# Changes to a minibinder against a DUF4279 domain-containing protein

The starting design was a 63-residue minibinder that laid its second and third helices, and the loop between them, across the strands of a DUF4279 domain-containing protein. Its N-terminal tail paired with one strand through backbone hydrogen bonds.

Target: MTEPDYLFNVAIYLRGDDLDPAHVSAVLGMAPSKSQFKGQRKVTPTNHAVVAKIGLWALAAETKSSDLPVLIEELALKIGDRGPVLTGIDGVEEVYLDVFVAVDADDDGGGTCEFQLSQENVRALDSFGIPVRFTVAVIKK

Starting design: MSEITLKELEEIYEKAEKKVKDKDPEKLKEVKFRFAKAIRGRKTGQDVSDTIDFLKFADGILN

Predicted structure:
């Protein structure tokens, strides 16, 4: 049985110029998978800097999988009934659930990704109460 | 210390990809995935953690 050659990442993102990650964590009663504040400077292993251009608090499904429904379910369990709270936090200007996939380019430079969501999966996405954003990246050979 | 550029990220990716291509399919799949996330993080989310994650993974391949 052939496995897909792509992986999904599913995460809830909270973004804002004035977003304070510690405040978001306190309001939600949970730690993020990753966070940054605007202007935060991080140093790379290659002795370079990366500088955050916006505040961000994100909660990601930790399982790496080509099985999108599994990732949606994992994230739904993590967030619980906090969906309604996400849009009311000081400093949060934008909230969305990001579905990210990277696919290899074929010989013609395109890529193909196909997945199916059951009605139950769609209801789970709807229950977050926030926009769902699909991000597809094509990796050149 | 200067901010890492897109060109520098691409160069690191190319070196890491070449090293694992035809040798380690799972690492190849992973480095591609992490590189794509880092590029997205620069363009759309300005998510610096994805860049760090990619660079750490690539460093493990190269060193």
């Amino acid at each position: 049985m052939t496995e897909p050659d792509y992986l999904f990442n599913v995460a809830i993102y909270l973004r804002g110029d004035d977003l304070d990650p510690a405040h978001v964590s306190a309001v939600l009663g949970m730690a993020p998978s990753k966070s940054q504040f605007k202007g935060q400077r991080k140093v790379t292993p290659t002795n370079h800097a990366v500088v955050a251009k916006i505040g961000l608090w994100a909660l990601a499904a930790e399982t790496k999988s080509s099985d999108l429904p599994v990732l949606i379910e994992e994230l739904a369990l993590k967030i619980g009934d906090r969906g309604p709270v996400l849009t009311g936090i000081d400093g949060v200007e934008e909230v969305y659930l990001d579905v990210f996939v990277a696919v290899d380019a074929d010989d013609d430079g395109g890529g193909t990704c196909e997945f199916q969501l059951s009605q139950e999966n769609v209801r789970a996405l709807d229950s977050f109460g926030i926009p769902v954003r699909f991000t597809v990246a094509v990796i050149k050979k | 210390m200067s901010e890492i550029t897109l060109k520098e990220l691409e160069e690191i990716y190319e070196k890491a990809e070449k090293k694992v291509k035809d040798k380690d399919p799972e690492k190849l799949k992973e480095v591609k995935f992490r590189f794509a996330k880092a590029i997205r993080g620069r363009k759309t989310g300005q998510d610096v953690s994805d860049t760090i994650d990619f660079l750490k993974f690539a460093d493990g391949i190269l060193n």

All structures and binding effects here were computed, and none was measured. Each design was made from the template, meaning the best design up to that point.

## F33→K, A36→D, D47→A and L55→M

Binder F33 rested on target L7, F8 and F100, while A36 met target I139, D47 paired with target K34, and L55 touched target T44. Predicted binding was essentially unchanged, and the template stayed.

K33 and A47 made only glancing contacts, D36 remained on target I139, and M55 added target T46. The contacts did not explain why losing aromatic packing and salt bridges cost so little.

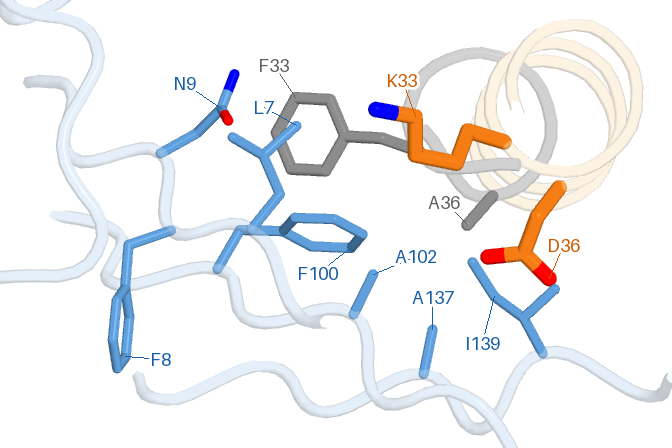
F33→K and A36→D near target L7, F100 and I139, with old side chains gray, new ones orange and target residues blue. Each close-up shows one of several predicted models, with close polar atoms joined by dashes; the discussion ignores those that don't recur across predictions.

## I4→Y

In the binder's tail, I4 lay against target H48 and shared a backbone hydrogen bond with target A49. The variant was predicted to bind less readily than the template and was dropped.

Y4 traded both contacts for target T44, and binder M1 lost packing too. The ring probably displaced the tail.

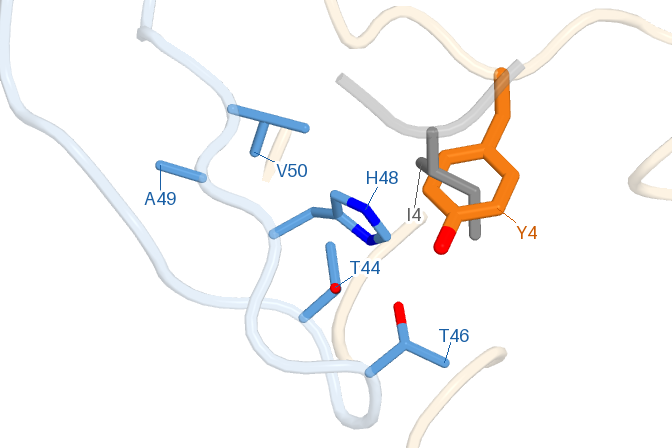
I4→Y beside target T44, H48 and A49.

## I4→W

Tryptophan replaced the same isoleucine, which had held target H48 and A49. Following this change, predicted binding was reduced, so I4 stayed.

W4 also moved to target T44, losing the backbone bond and loosening binder M1. Both aromatics seemed too bulky for the strand pairing.

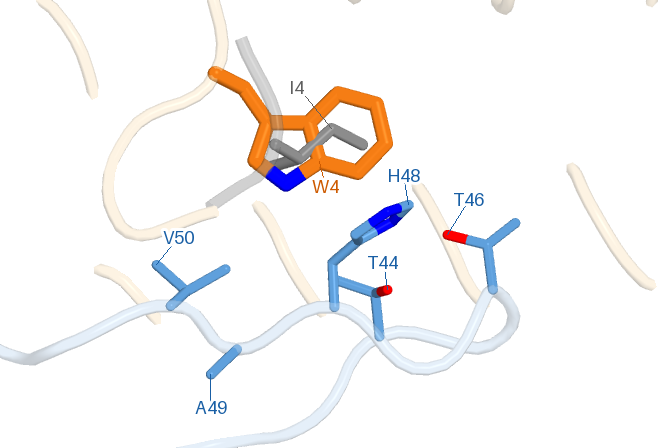
I4→W beside target T44, H48 and A49.

## V48→A

Binder V48, in helix 3, sat among target Q36, K42, V50 and A52. No real change in binding was predicted, and valine was retained.

A48 still touched target V50 and A52 and kept a backbone hydrogen bond to target Q36, which may have mattered more than bulk.

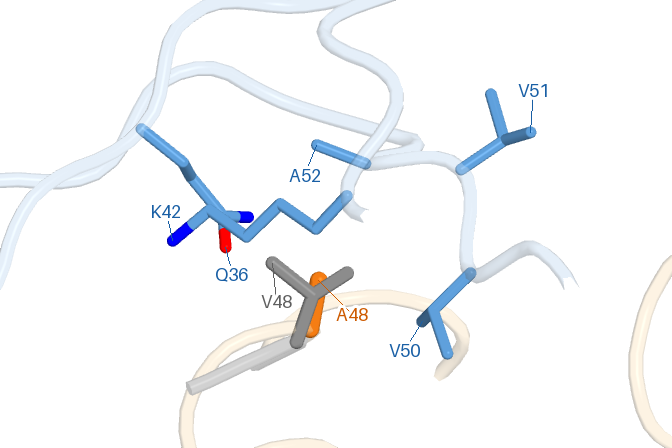
V48→A among target Q36, K42, V50 and A52.

## T51→I

Binder T51, a turn further along helix 3, leaned on target V50. This variant was predicted to bind more readily and became the template.

I51 touched the same valine. Replacing a hydroxyl with hydrocarbon probably suited that nonpolar partner.

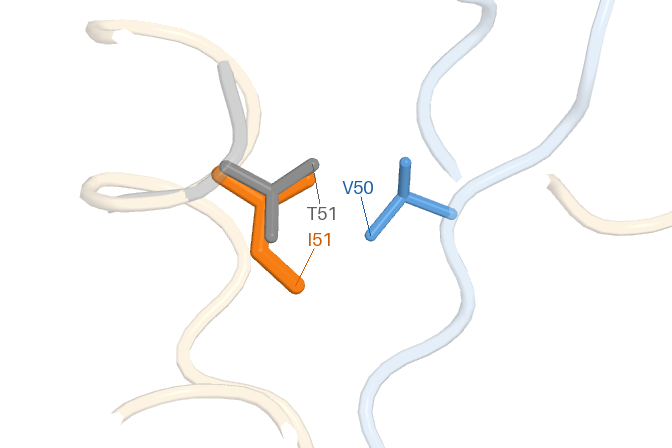
T51→I against target V50.

## S2→A

In the tail, binder S2 bonded backbone to backbone with target A49. Following the change, modelled binding was about the same, and serine stayed.

A2 kept the bond, suggesting that the hydroxyl contributed little.

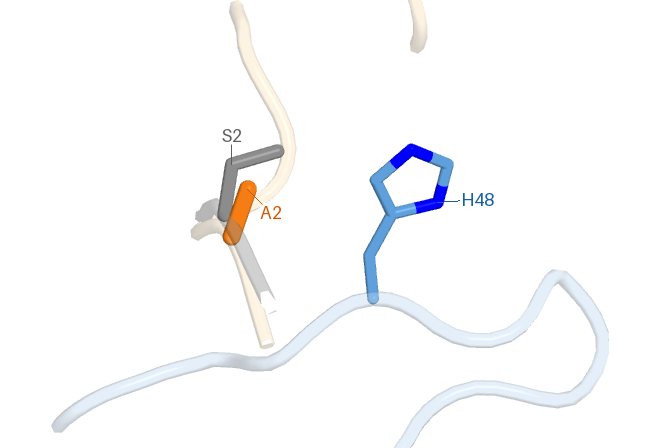
S2→A near target H48.

## K37→E, Q46→N, D47→E and D50→E

Binder K37, in helix 2, met target N9 and F100. Loop residue Q46 contacted target Q36, V51 and K53, while D47 and D50 paired with target K34. The predicted effect was a large decrease in binding, and the design was discarded.

N46 shifted to target Y13, R15 and L56, E47 also lay on target Y13, and E50 lost its salt bridge. The rearranged loop may have been costly, but no change was isolated.

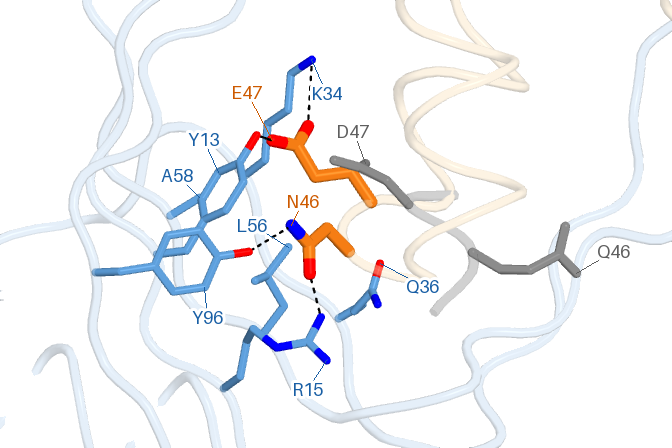
Q46→N and D47→E near target Y13, R15, K34 and L56, with the old binder laid onto the new pose.

## F33→I

In the template, binder F33 reached from helix 2 to target L7, F8, N9, K64 and F100. The variant was predicted to bind less readily and was set aside.

I33 reached only target L7 and F100, apparently covering less than the ring. Lysine had been tolerated here alongside other changes, however, so lost packing was at best a partial explanation.

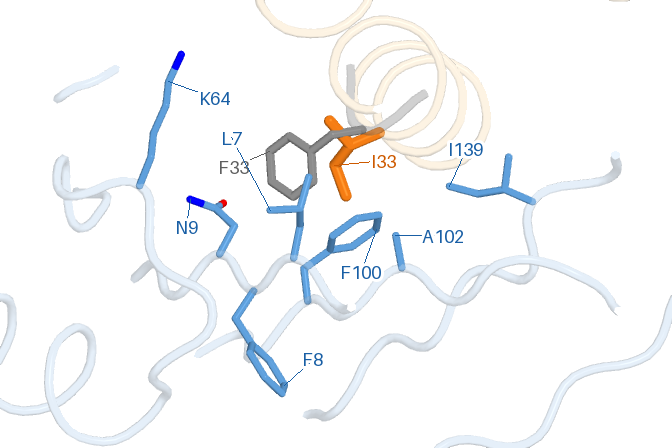
F33→I among target L7, F8, N9 and F100.

## E3→W, R40→F, D50→N and D59→W

Binder E3, R40 and D50 formed salt bridges with target K53, D98 and K34, respectively, while D59 grazed target P45. Following these changes, predicted binding was greatly reduced, and none was kept.

W3, F40 and W59 all found packing partners, and N50 hydrogen-bonded to target K34. These gains probably failed to repay the lost charge pairs.

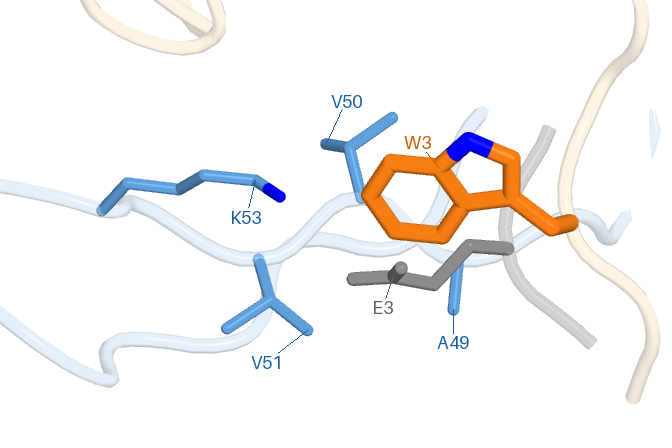
E3→W beside target A49, V50, V51 and K53.

## R40→F

Binder loop residue R40, now changed alone, had paired with target D98, hydrogen-bonded to target Y13 and lain on target F100. The computed effect was a decrease in binding, so arginine stayed.

F40 touched target F100 and T135 but made neither polar interaction. The site appeared to favor a positive tip as well as packing.

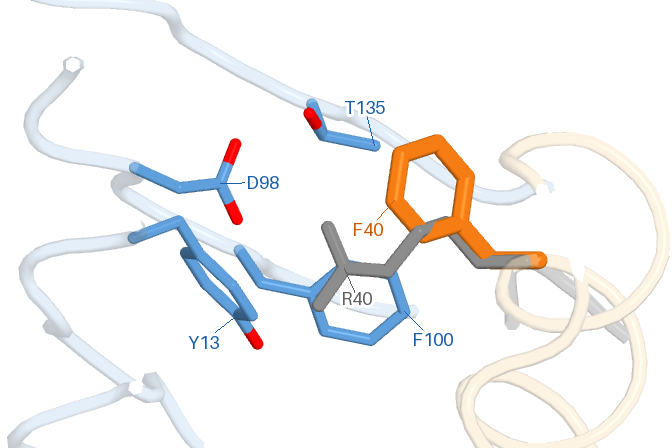
R40→F among target Y13, D98, F100 and T135.

## E30→Y, F33→W, K37→T and S49→E

On binder helix 2, E30 paired with target K64, F33 covered the patch around target L7, and K37 bonded to target N9. On helix 3, S49 touched target K34. The variant was predicted to bind less readily than the template and was dropped.

W33 bonded to the backbone of target L7 and E49 paired with target K42, but Y30 lost the salt bridge and T37 the hydrogen bond. Those losses, or the added bulk, may have outweighed the gains.

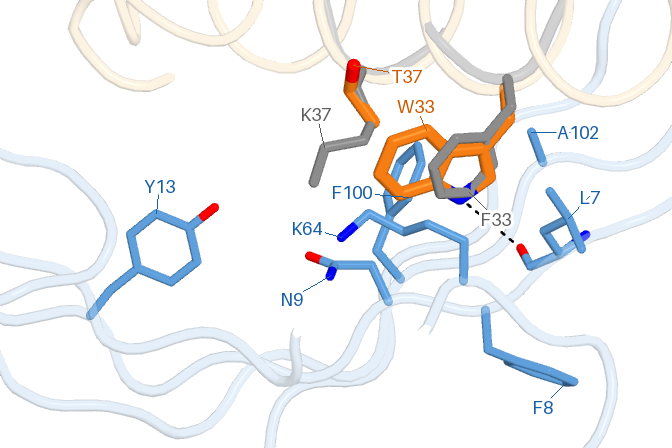
F33→W and K37→T near target L7, N9 and F100.

## E3→Y, K37→E, R40→M and Q46→F

Binder E3 and R40 paired with target K53 and D98, while K37 bonded to target N9 and Q46 to the backbone of target V51. Following the changes, modelled binding fell sharply, and the template stood.

Y3 and M40 offered packing without salt bridges, F46 lost the bond to target V51, and E37 still reached target N9. Removing the charges at binder positions 3 and 40 was again a plausible, unisolated cause.

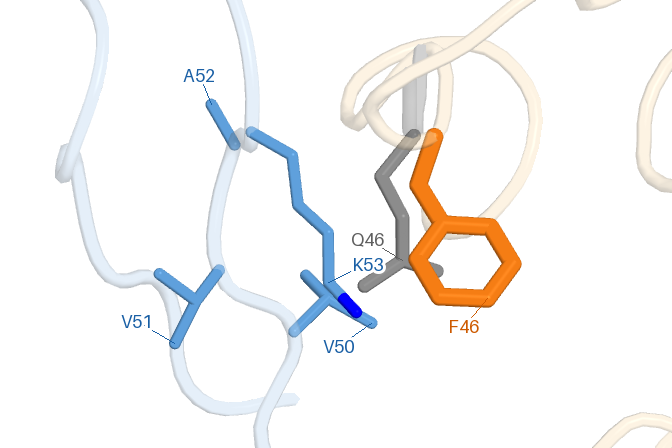
Q46→F beside target V51, A52 and K53.

## M1→P, S2→P, A36→Y and S49→D

Binder M1 and S2 lay along the target strand around H48 and A49. A36, in helix 2, touched target F100 and I139, and S49 touched target K34. The predicted effect was an increase in binding, and this design became the template.

P1 made a backbone hydrogen bond to target R41, and P2 preserved the strand pairing. Y36 covered target A137 and I139 and bonded to the backbone of target K140, while D49 paired with target K42. A stiffer tail or any of the new contacts could have helped.

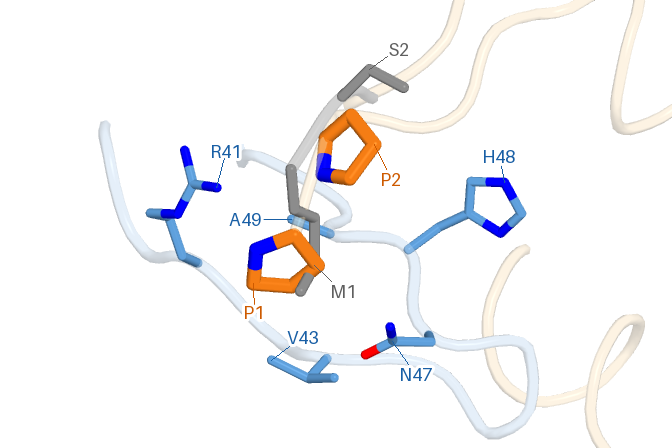
M1→P and S2→P near target R41, V43, H48 and A49.

## V48→I

Binder V48, still among target Q36, K42, V50 and A52, gained a carbon. The variant was predicted to bind about as readily as the template and was not adopted.

I48 kept the same partners and backbone bond. As with alanine, modest differences in size seemed unimportant.

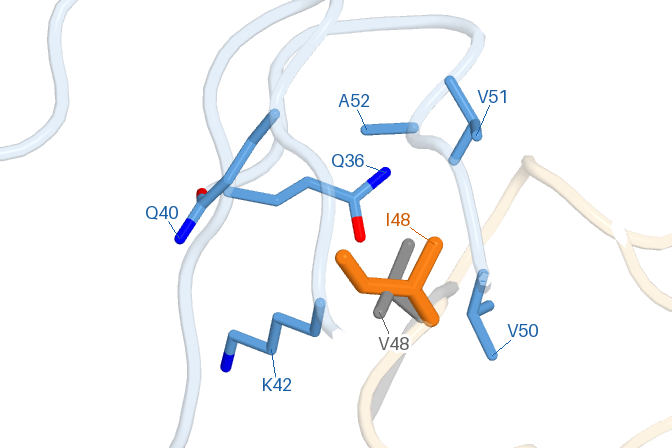
V48→I among target Q36, K42, V50 and A52.

## K37→D, T44→W, L55→E and D59→W

Binder K37 lay on target N9 and F100, near the like charge of target K34. The binder's T44 grazed target K53, L55 touched the target's T44, and D59 had no lasting partner. Following the changes, predicted binding was essentially unaltered, and none was carried forward.

D37 hydrogen-bonded to target N9, E55 bonded to target T44 and T46, and W59 touched target T46, while W44 remained peripheral. Losses elsewhere, including binder E3's salt bridge, may have offset these gains.

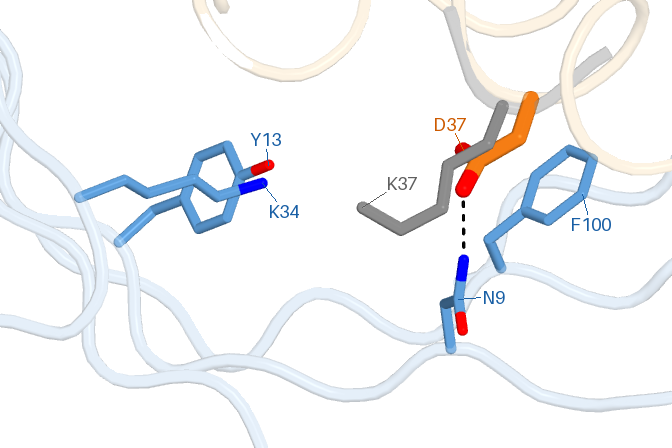
K37→D near target N9, K34 and F100.

## E30→I, K37→P, D47→E and V48→A

Binder E30 and D47 paired with target K64 and K34, K37 rested on target N9 and F100, and V48 sat by target V50 and A52. The computed effect was a large decrease in binding, and the template stayed.

I30 lost steady contact, P37 and A48 touched less of the target, and E47 kept its salt bridge. Proline may have distorted helix 2, although E47 had also appeared in an earlier steep decline.

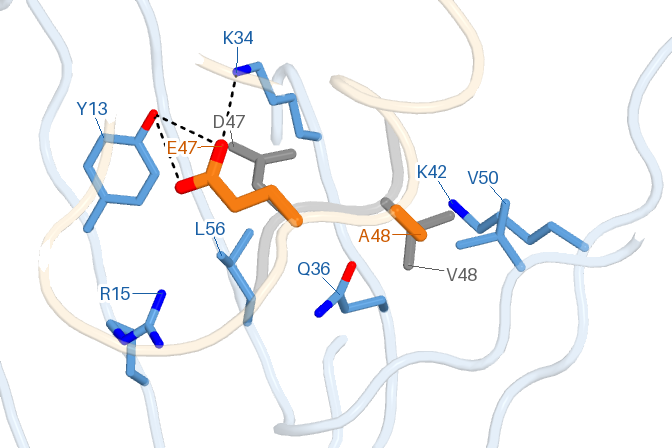
V48→A and D47→E near target Y13, K34, Q36 and V50.

## The design carrying M1→P, S2→P, A36→Y, S49→D and T51→I

The best design combined these five changes. It was predicted to bind better than the start, with a confidently modelled interface.

Final design: PPEITLKELEEIYEKAEKKVKDKDPEKLKEVKFRFYKAIRGRKTGQDVDDIIDFLKFADGILN

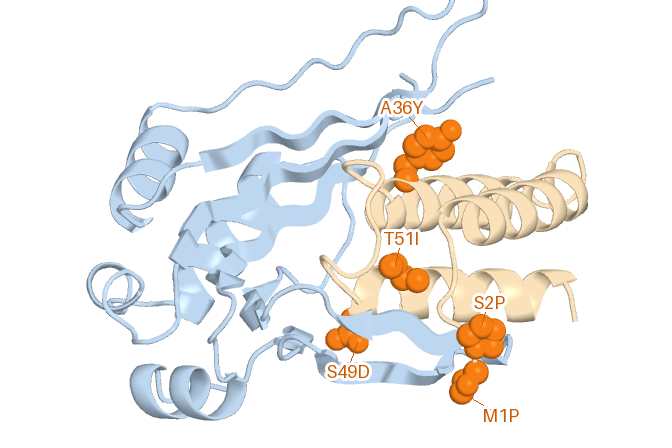
The whole final complex, with the target pale blue, the binder pale orange and side chains that differ from the start as orange spheres.

## What this target wants from a binder

The predictions favored a tail paired with target A49, with isoleucine at binder position 4. On the helices, they favored phenylalanine over isoleucine at 33, facing target L7 and F100, and nonpolar isoleucine at 51, facing target V50. In the loop, they favored arginine at 40, reaching target D98.

Prolines at binder positions 1 and 2, tyrosine at 36 and aspartate at 49 were favored as a group. Position 48 accepted alanine, valine or isoleucine while its backbone held target Q36. Acidic residues at 3, 30, 47 and 50 matched target lysines, though none was tested alone.

The predictions argued against aromatics at binder position 4 and against trading R40's charge for a ring. Less certainly, they disfavored proline within helix 2, glutamate at 47 and replacing several charged contacts with bulky nonpolar side chains.